Interviewer: What stands out at this site on the target, an acylphosphatase from Bacteroidota?

Designer: A tryptophan on a helix, with hydrophobic side chains and a pair of loop prolines nearby. All the structures and outcomes here are computed, with each change judged by how a model rates the interface, and nothing is measured.

Interviewer: The target sequence is: MKTVRLIIKGKVQGVFYRATAKDVADLTGVKGWVKNLPDNNVEITATATEETLQKFINWCKQGPPKARVDDVIVEELDLEEFNGFRIIR

The starting binder, a nanobody numbered sequentially along its chain, is: EVQLVESGGGLVQAGGSLRLFCAASGFRVSDYLIAWLRQAPGKRREWVALILHPGNDMYADSVKDRFTISRDNAKNTVSLQMNSLKPEDTAIYFCARLFYGRAELWGQGTQVTVSS

Modelled complex:
């Protein structure tokens, strides 16, 4: 189990990014949260096995159909436990 | 009016192949996240494969390199090519559309039985 922070850069707000990220996370067992940042990027904190996190990060690089993902910055954090995956407003 | 219908299941010997189809009506498959899941007897439903875009496919480790998910926008279908089947792959297979934090739409499923 690892915890990562992701910063998703691009045209990623207003394109169902957060809702779709929650769908993928709930389906695959990723726990944590997602929120919109003031700078028009998206931030995710995610906890899962290394294998699941890599798959989740790969999806984050693509995003939902209407998104344009320019970059995903990944930072490993100290392990943190979460109850499910939540959209933070 | 909004539906997903699975087909293509059946009985196959281990090592064999099957192709499952998920036909969508009432929405375009290209606009949504579509996944295949399966449920073996006495077990919880588990995810199998997920497609968002061509070339952006995800697979459970148990099926990686054996199963391929694909999408046909003209026919409005998603399919699952299953190769090198094992008895452990025996399950009811469902396709699902994810909607706002939940997998709220899926079909009745199609049975896949793999004999040793």
């Amino acid at each position: 189990m690892k915890t990562v922070r992701l910063i998703i850069k691009g045209k990623v707000q207003g394109v169902f990014y957060r809702a779709t990220a929650k769908d993928v996370a709930d389906l695959t067992g990723v726990k944590g949260w997602v929120k919109n940042l003031p700078d028009n990027n998206v931030e995710i904190t995610a906890t899962a096995t290394e294998e699941t996190l890599q798959k989740f990060i790969n999806w984050c690089k693509q995003g939902p159909p209407k998104a344009r993902v320019d970059d995903v910055i990944v930072e490993e954090l100290d392990l943190e436990e979460f109850n499910g995956f939540r959209i933070i407003r | 009016e909004v539906q997903l219908v699975e087909s293509g299941g059946g009985l196959v010997q281990a090592g064999g192949s099957l192709r499952l189809f998920c036909a969508a009506s009432g929405f375009r498959v290209s606009d949504y996240l579509i996944a295949w899941l399966r449920q073996a007897p006495g077990k919880r439903r588990e995810w199998v494969a997920l497609i968002l875009h061509p070339g952006n496919d995800m697979y459970a480790d148990s099926v990686k390199d054996r199963f391929t998910i694909s999408r046909d926008n003209a026919k409005n279908t998603v399919s699952l090519q299953m190769n090198s089947l094992k008895p452990e792959d025996t399950a009811i297979y469902f396709c699902a559309r994810l909607f706002y934090g939940r997998a709220e739409l899926w079909g009745q499923g199609t049975q896949v039985t793999v004999s040793s």

How do they meet?

Designer: Binder L52 in CDR2 rests on that tryptophan, target W59, and on P64 and P65. Binder W47, L50 and L98 gather around target L27, while the CDR3 backbone hydrogen-bonds to target D23.

Interviewer: The first round changes H to F at position 53 in CDR2, with F to Q at 99 and Y to G at 100 in CDR3. What happens?

Designer: It is about level by the score, so the start remains the running best. Binder F53 keeps histidine's contact with target Q62 but loses P65. Position 99 only grazes target D23 either way, and G100 gives up tyrosine's packing on target A19 and backbone bond to D23. The contacts don't explain why this costs so little.

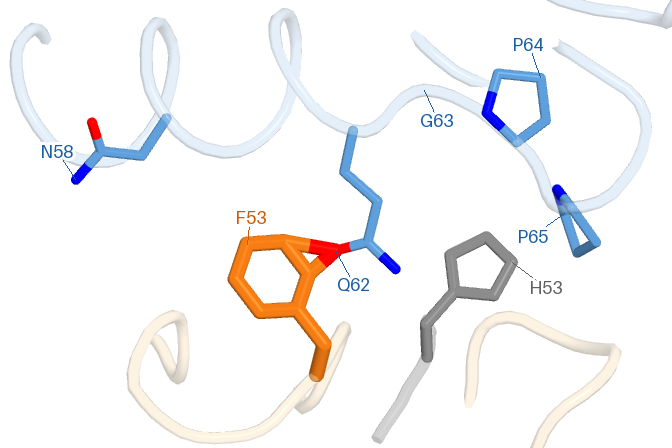
H to F at position 53 near target Q62 and P65, with the old side chain gray, the new one orange and target residues blue. Only one of the repeated predictions is pictured each time, with dashes for its possible hydrogen bonds; the discussion ignores those that don't recur across predictions.

Interviewer: What about F to K at position 99, Y to N at 100 and G to W at 101?

Designer: That is a predicted loss. Binder Y100 and G101 had backbone bonds to target D23, but the variant has no reliable placement, so I can't read new contacts or blame one substitution.

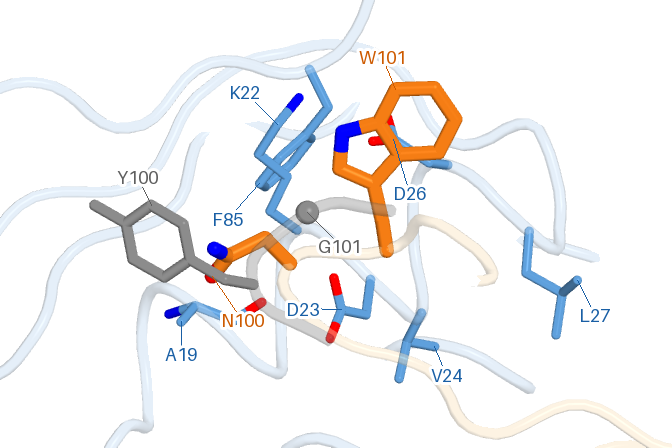
G to W at 101 and Y to N at 100, overlaid on the earlier pose near target A19 and D23.

Interviewer: And L to M at position 50, N to Y at 56 and L to M at 98?

Designer: This is expected to be a weaker binder. The leucines lay against target L27, and the asparagine against Q62. Flexible methionines may fit less snugly, but the pose is again too uncertain to tell.

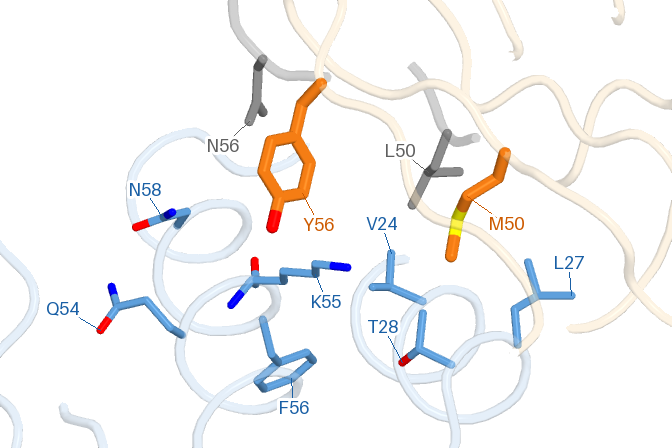
N to Y at 56 and L to M at 50, near target V24, L27 and K55.

Interviewer: Next is A to G at position 103, in CDR3.

Designer: A predicted gain, and it becomes the running best. Neither residue touches the target consistently, so contacts offer no explanation. Glycine might let the loop bend more comfortably.

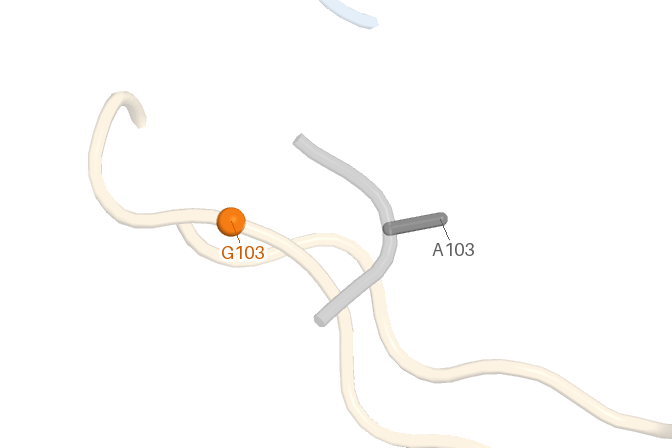
A to G at 103, with the old binder overlaid on the new pose and no target residue close enough to draw.

Interviewer: Then L to P at position 33 in CDR1, H to N at 53 and Y to R at 100?

Designer: The predicted gain is large, and all three carry forward. Leucine reached target T20, whereas binder P33 also lies on V24 and W59, a hydrophobic surface that suits its compact ring. Binder N53 trades histidine's packing on target Q62 for a hydrogen bond to the N58 backbone. Position 100, by now against target F16, stays there as arginine. Binder Y32, N56 and L98 also pick up target P65, K55 and V24, respectively. No single substitution can claim the credit.

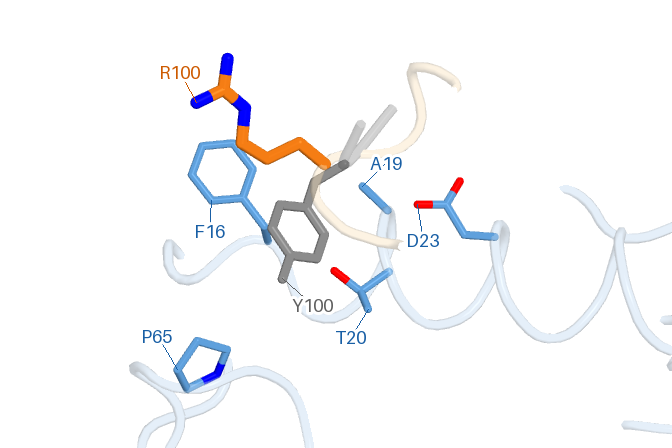
Y to R at 100, near target F16, A19 and T20.

Interviewer: How does Y to V at position 32, in CDR1, compare?

Designer: It is inferior by the score. Valine still meets target P65, but binder W47 loses target T28. A broad aromatic face probably covers proline better than a short branched chain.

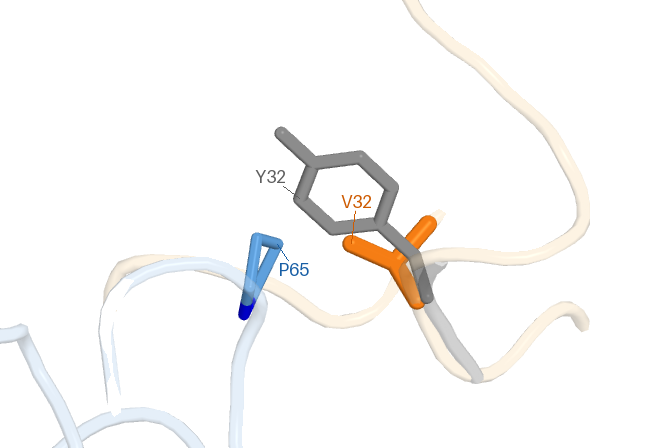
Y to V at 32, beside target P65.

Interviewer: And L to Y at position 50, in CDR2?

Designer: Expect a much weaker binder. Tyrosine keeps target L27 and adds T28, and some new contacts form elsewhere. However, binder P33 leaves target T20 and W59, and binder W47 leaves L27. The larger ring seems to push its neighbours out of place.

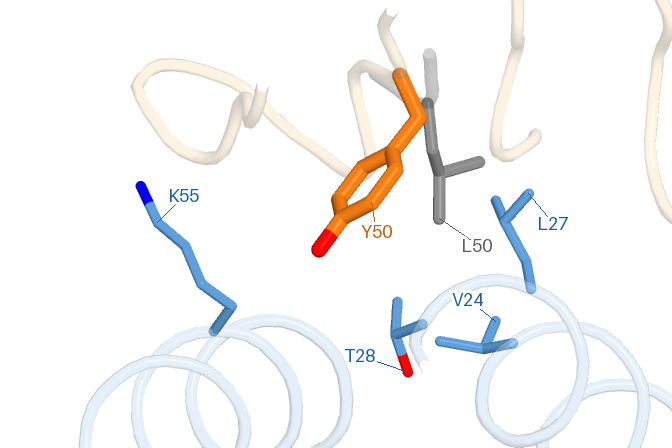
L to Y at 50, near target L27 and T28.

Interviewer: What comes of N to W at position 53 with R to H at 102, in CDR3?

Designer: A large predicted loss. Binder W53 leans on target Q62 instead of bonding to the N58 backbone, and H102 loses arginine's faint touch on target D23. Binder P33 and F99 come off target W59 and P64, respectively, which suggests disruption across the loops.

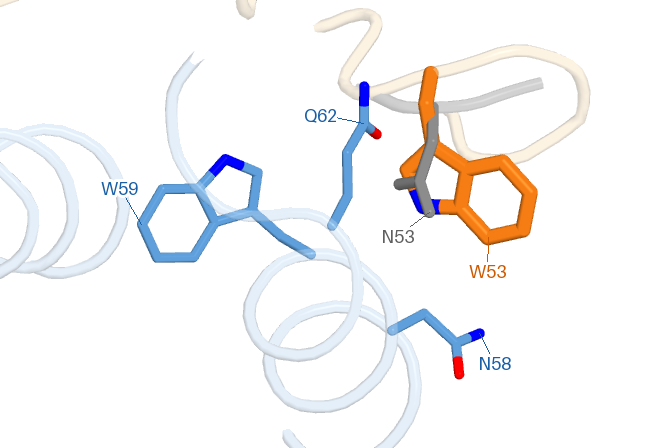
N to W at 53, near target N58, W59 and Q62.

Interviewer: Suppose we combine L to I at position 50, N to H at 53 and R to H at 102?

Designer: The combination is inferior by the score. Isoleucine preserves the contact with target L27. Binder H53 rests against target N58 and Q62 without asparagine's hydrogen bond, H102 has no stable contact, and P33 loses target T20. The missing bond is a plausible cause, though it isn't isolated.

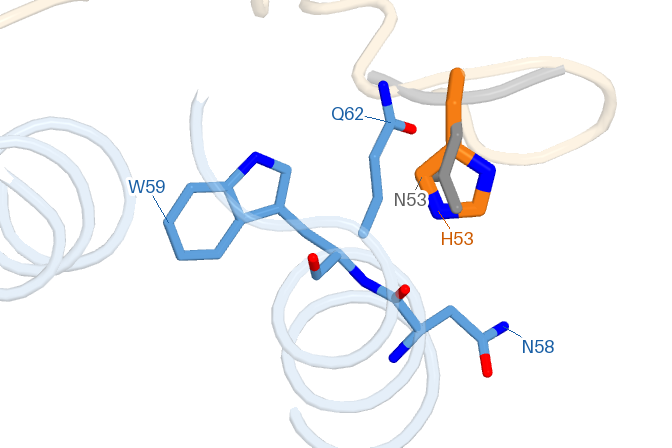
N to H at 53, near target N58 and Q62.

Interviewer: What about P to M at position 33 and F to V at 99?

Designer: That is expected to bind much more weakly. Methionine holds target V24 and W59 but drops T20. In the running best, binder F99 now packs against target F16 and P64 and makes a backbone bond to D23. Valine, probably too short for that span, only brushes D23. Binder L98 loses target D23 and V24 too, although N53 gains Q62.

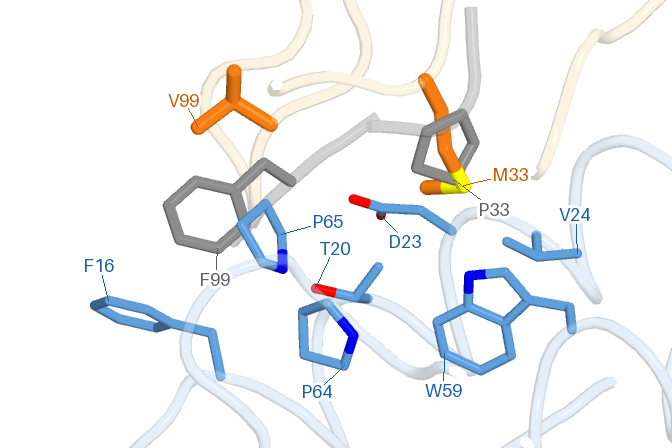
F to V at 99 and P to M at 33, near target F16, W59 and P64.

Interviewer: And Y to K at position 32?

Designer: By the score, it is far inferior. Lysine hardly reaches target P65, and neighbouring binder P33 loses target T20, V24 and W59. Taken with the valine result, this suggests the tyrosine ring both covers P65 and helps seat CDR1.

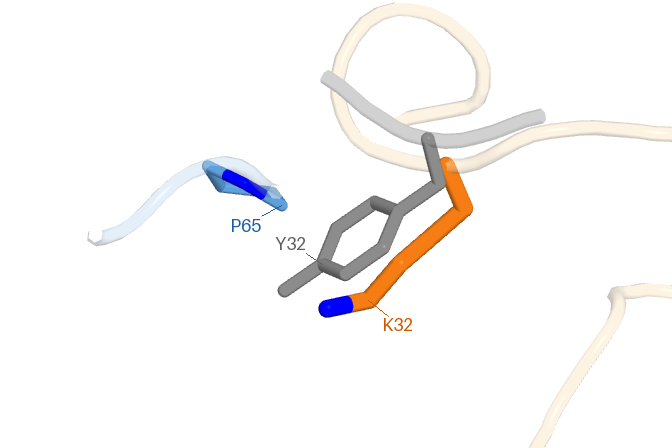
Y to K at 32, beside target P65.

Interviewer: How about M to G at position 58, in CDR2?

Designer: The predicted loss is large. Methionine lies across target T28, T52 and K55, and glycine keeps none of that. Threonine methyl groups and lysine's hydrocarbon stem likely reward a long nonpolar partner, though glycine could also loosen the backbone.

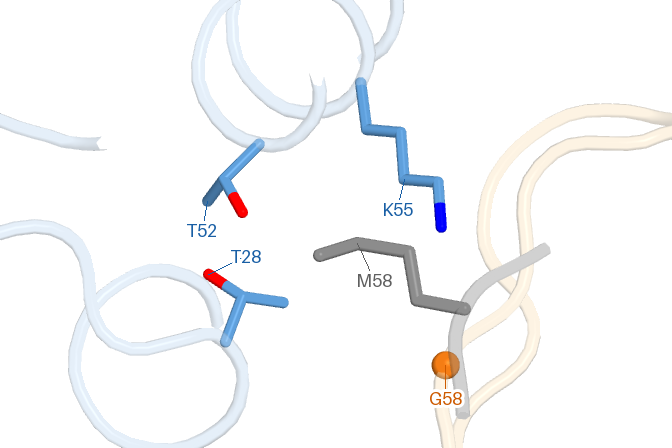
M to G at 58, near target T28, T52 and K55.

Interviewer: Also in CDR2, P to E at position 54 and G to D at 55?

Designer: The pair is superior by the score and joins the running best. Neither position contacts the target steadily, before or after. Yet binder L52 gains target K55 and binder N53 adds a hydrogen bond to Q62, while W47 loses T28. I infer an indirect effect through loop shape, since neither acid shows a salt bridge.

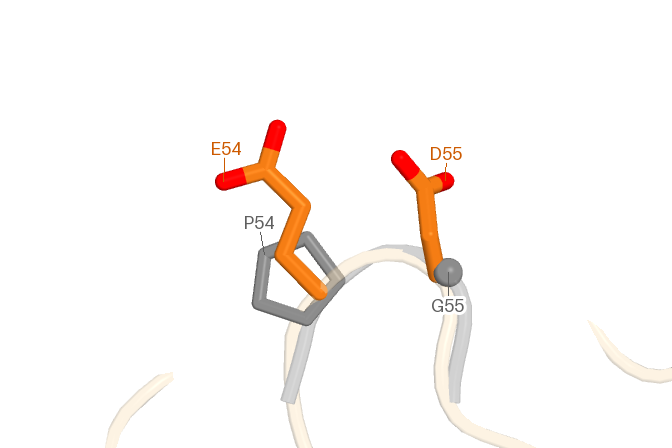
P to E at 54 and G to D at 55, with no target residue close enough to draw.

Interviewer: Now A to I at position 35 in CDR1, D to E at 57 in CDR2 and F to L at 99?

Designer: Together they give a predicted loss. Isoleucine meets target L27 more fully than alanine, and glutamate retains the backbone bond to target K55. But binder L99 forfeits target F16, P64 and the D23 bond, and binder P33 loses target T20, V24 and W59. Those losses apparently outweigh the added packing.

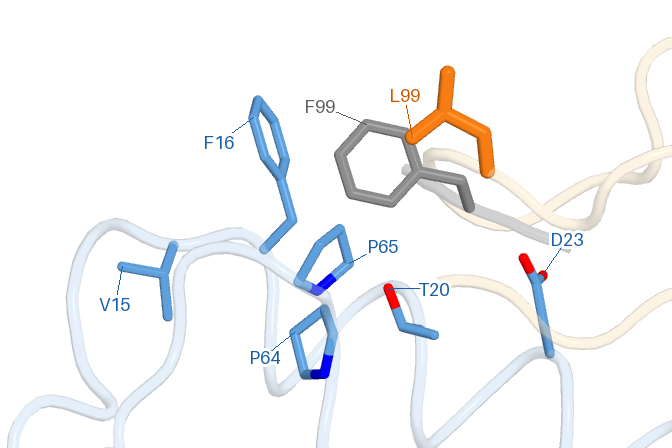
F to L at 99, near target F16, D23 and P64.

Interviewer: What follows from L to G at position 98, F to M at 99 and G to E at 101?

Designer: A much weaker binder is expected. Binder G98 and M99 merely skim target D23, giving up the packing on V24, F16 and P64. The backbone bonds from 99 and 101 to D23 vanish, and glutamate may be repelled by that aspartate. Binder R100 gains a backbone bond there but leaves target F16, and P33 and L52 also lose contacts.

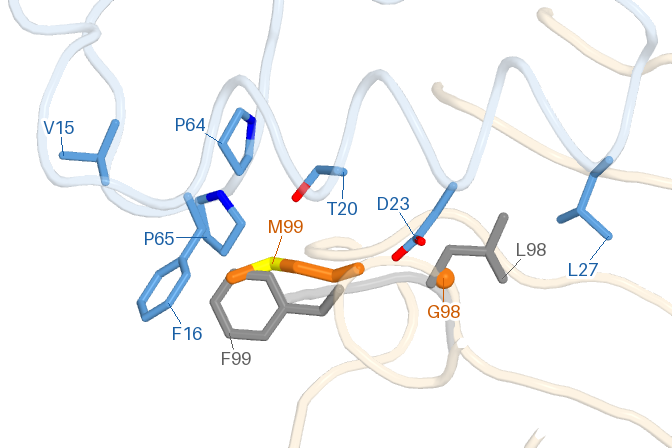
F to M at 99 and L to G at 98, near target F16, D23 and P64.

Interviewer: And N to W at position 53 with N to Y at 56?

Designer: That is far inferior by the score, and the pose moves. The asparagines hydrogen-bonded to target Q62 and the backbones of N58 and K55. Instead, the tryptophan lands on target T20, P64 and P65, and the tyrosine on W59. Binder D31 and Y32 lose P65, and P33 loses T20. Despite fresh packing elsewhere, this polar edge seems better served by small amides.

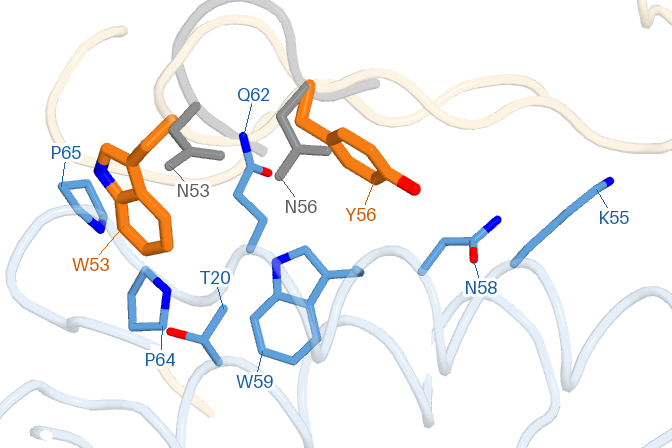
N to W at 53 and N to Y at 56 near target K55, W59 and P65, with the old binder overlaid on the new pose.

Interviewer: What about R to T at position 28, in CDR1?

Designer: The prediction is essentially unchanged, so arginine stays. Neither side chain has a lasting contact with the target.

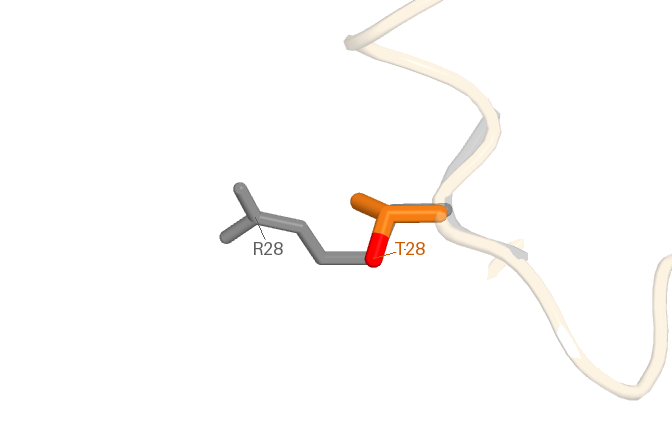
R to T at 28, with no target residue close enough to draw.

Interviewer: And R to F at position 102?

Designer: A predicted gain, which carries forward. Arginine by now makes a backbone bond to target D23, and phenylalanine keeps it. Binder P33 loses target T20, and binder K64 loses a salt bridge to target E51, so the contacts don't account for the improvement.

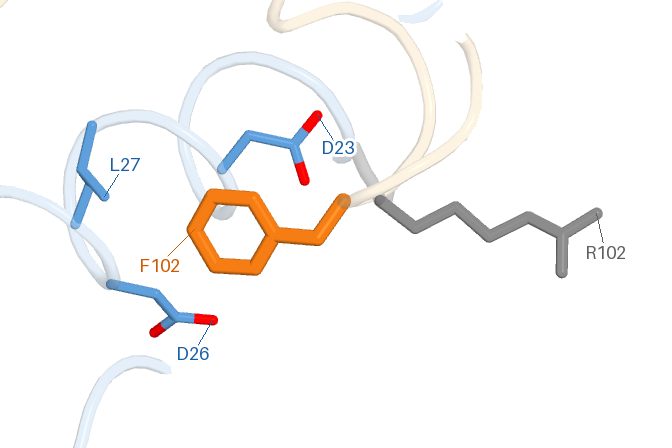
R to F at 102, near target D23, D26 and L27.

Interviewer: Which design is best overall?

Designer: That last one, which has a confidently modelled interface and is expected to be a much stronger binder than the start. It carries P33, N53, E54, D55, R100, F102 and G103.

Its sequence is: EVQLVESGGGLVQAGGSLRLFCAASGFRVSDYPIAWLRQAPGKRREWVALILNEDNDMYADSVKDRFTISRDNAKNTVSLQMNSLKPEDTAIYFCARLFRGFGELWGQGTQVTVSS

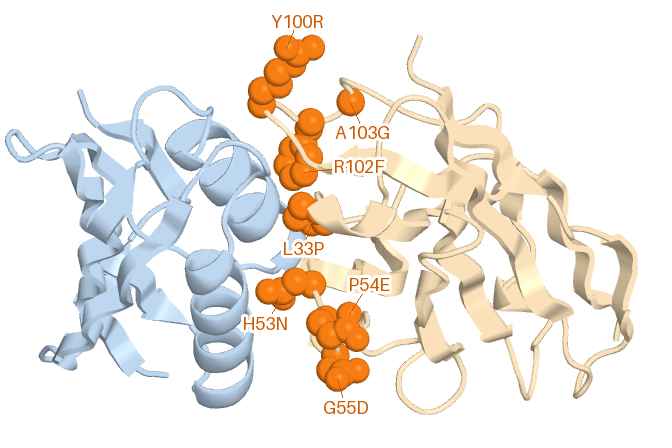
The final complex, with the target pale blue, the binder pale orange and side chains that differ from the start as orange spheres.

Interviewer: So what does this target want from a binder?

Designer: The predictions favor close nonpolar packing with hydrogen bonds around it. On the binder, that means aromatic Y32 over target P65, compact P33 and L52 against V24 and W59, W47 and L50 on L27, L98 on V24, and long M58 across T28, T52 and K55. They favor small amides at binder 53 and 56 for target N58, Q62 and K55. In CDR3, they favor phenylalanine at 99 reaching target F16 and P64, with the backbone at 99, 101 and 102 bonding to D23.

They disfavor tyrosine at binder 50, valine or lysine at 32, and glycine at 58. Bulky rings at 53 and 56 and replacements for F99 also look unpromising once those residues are engaged, though that evidence comes from combined substitutions.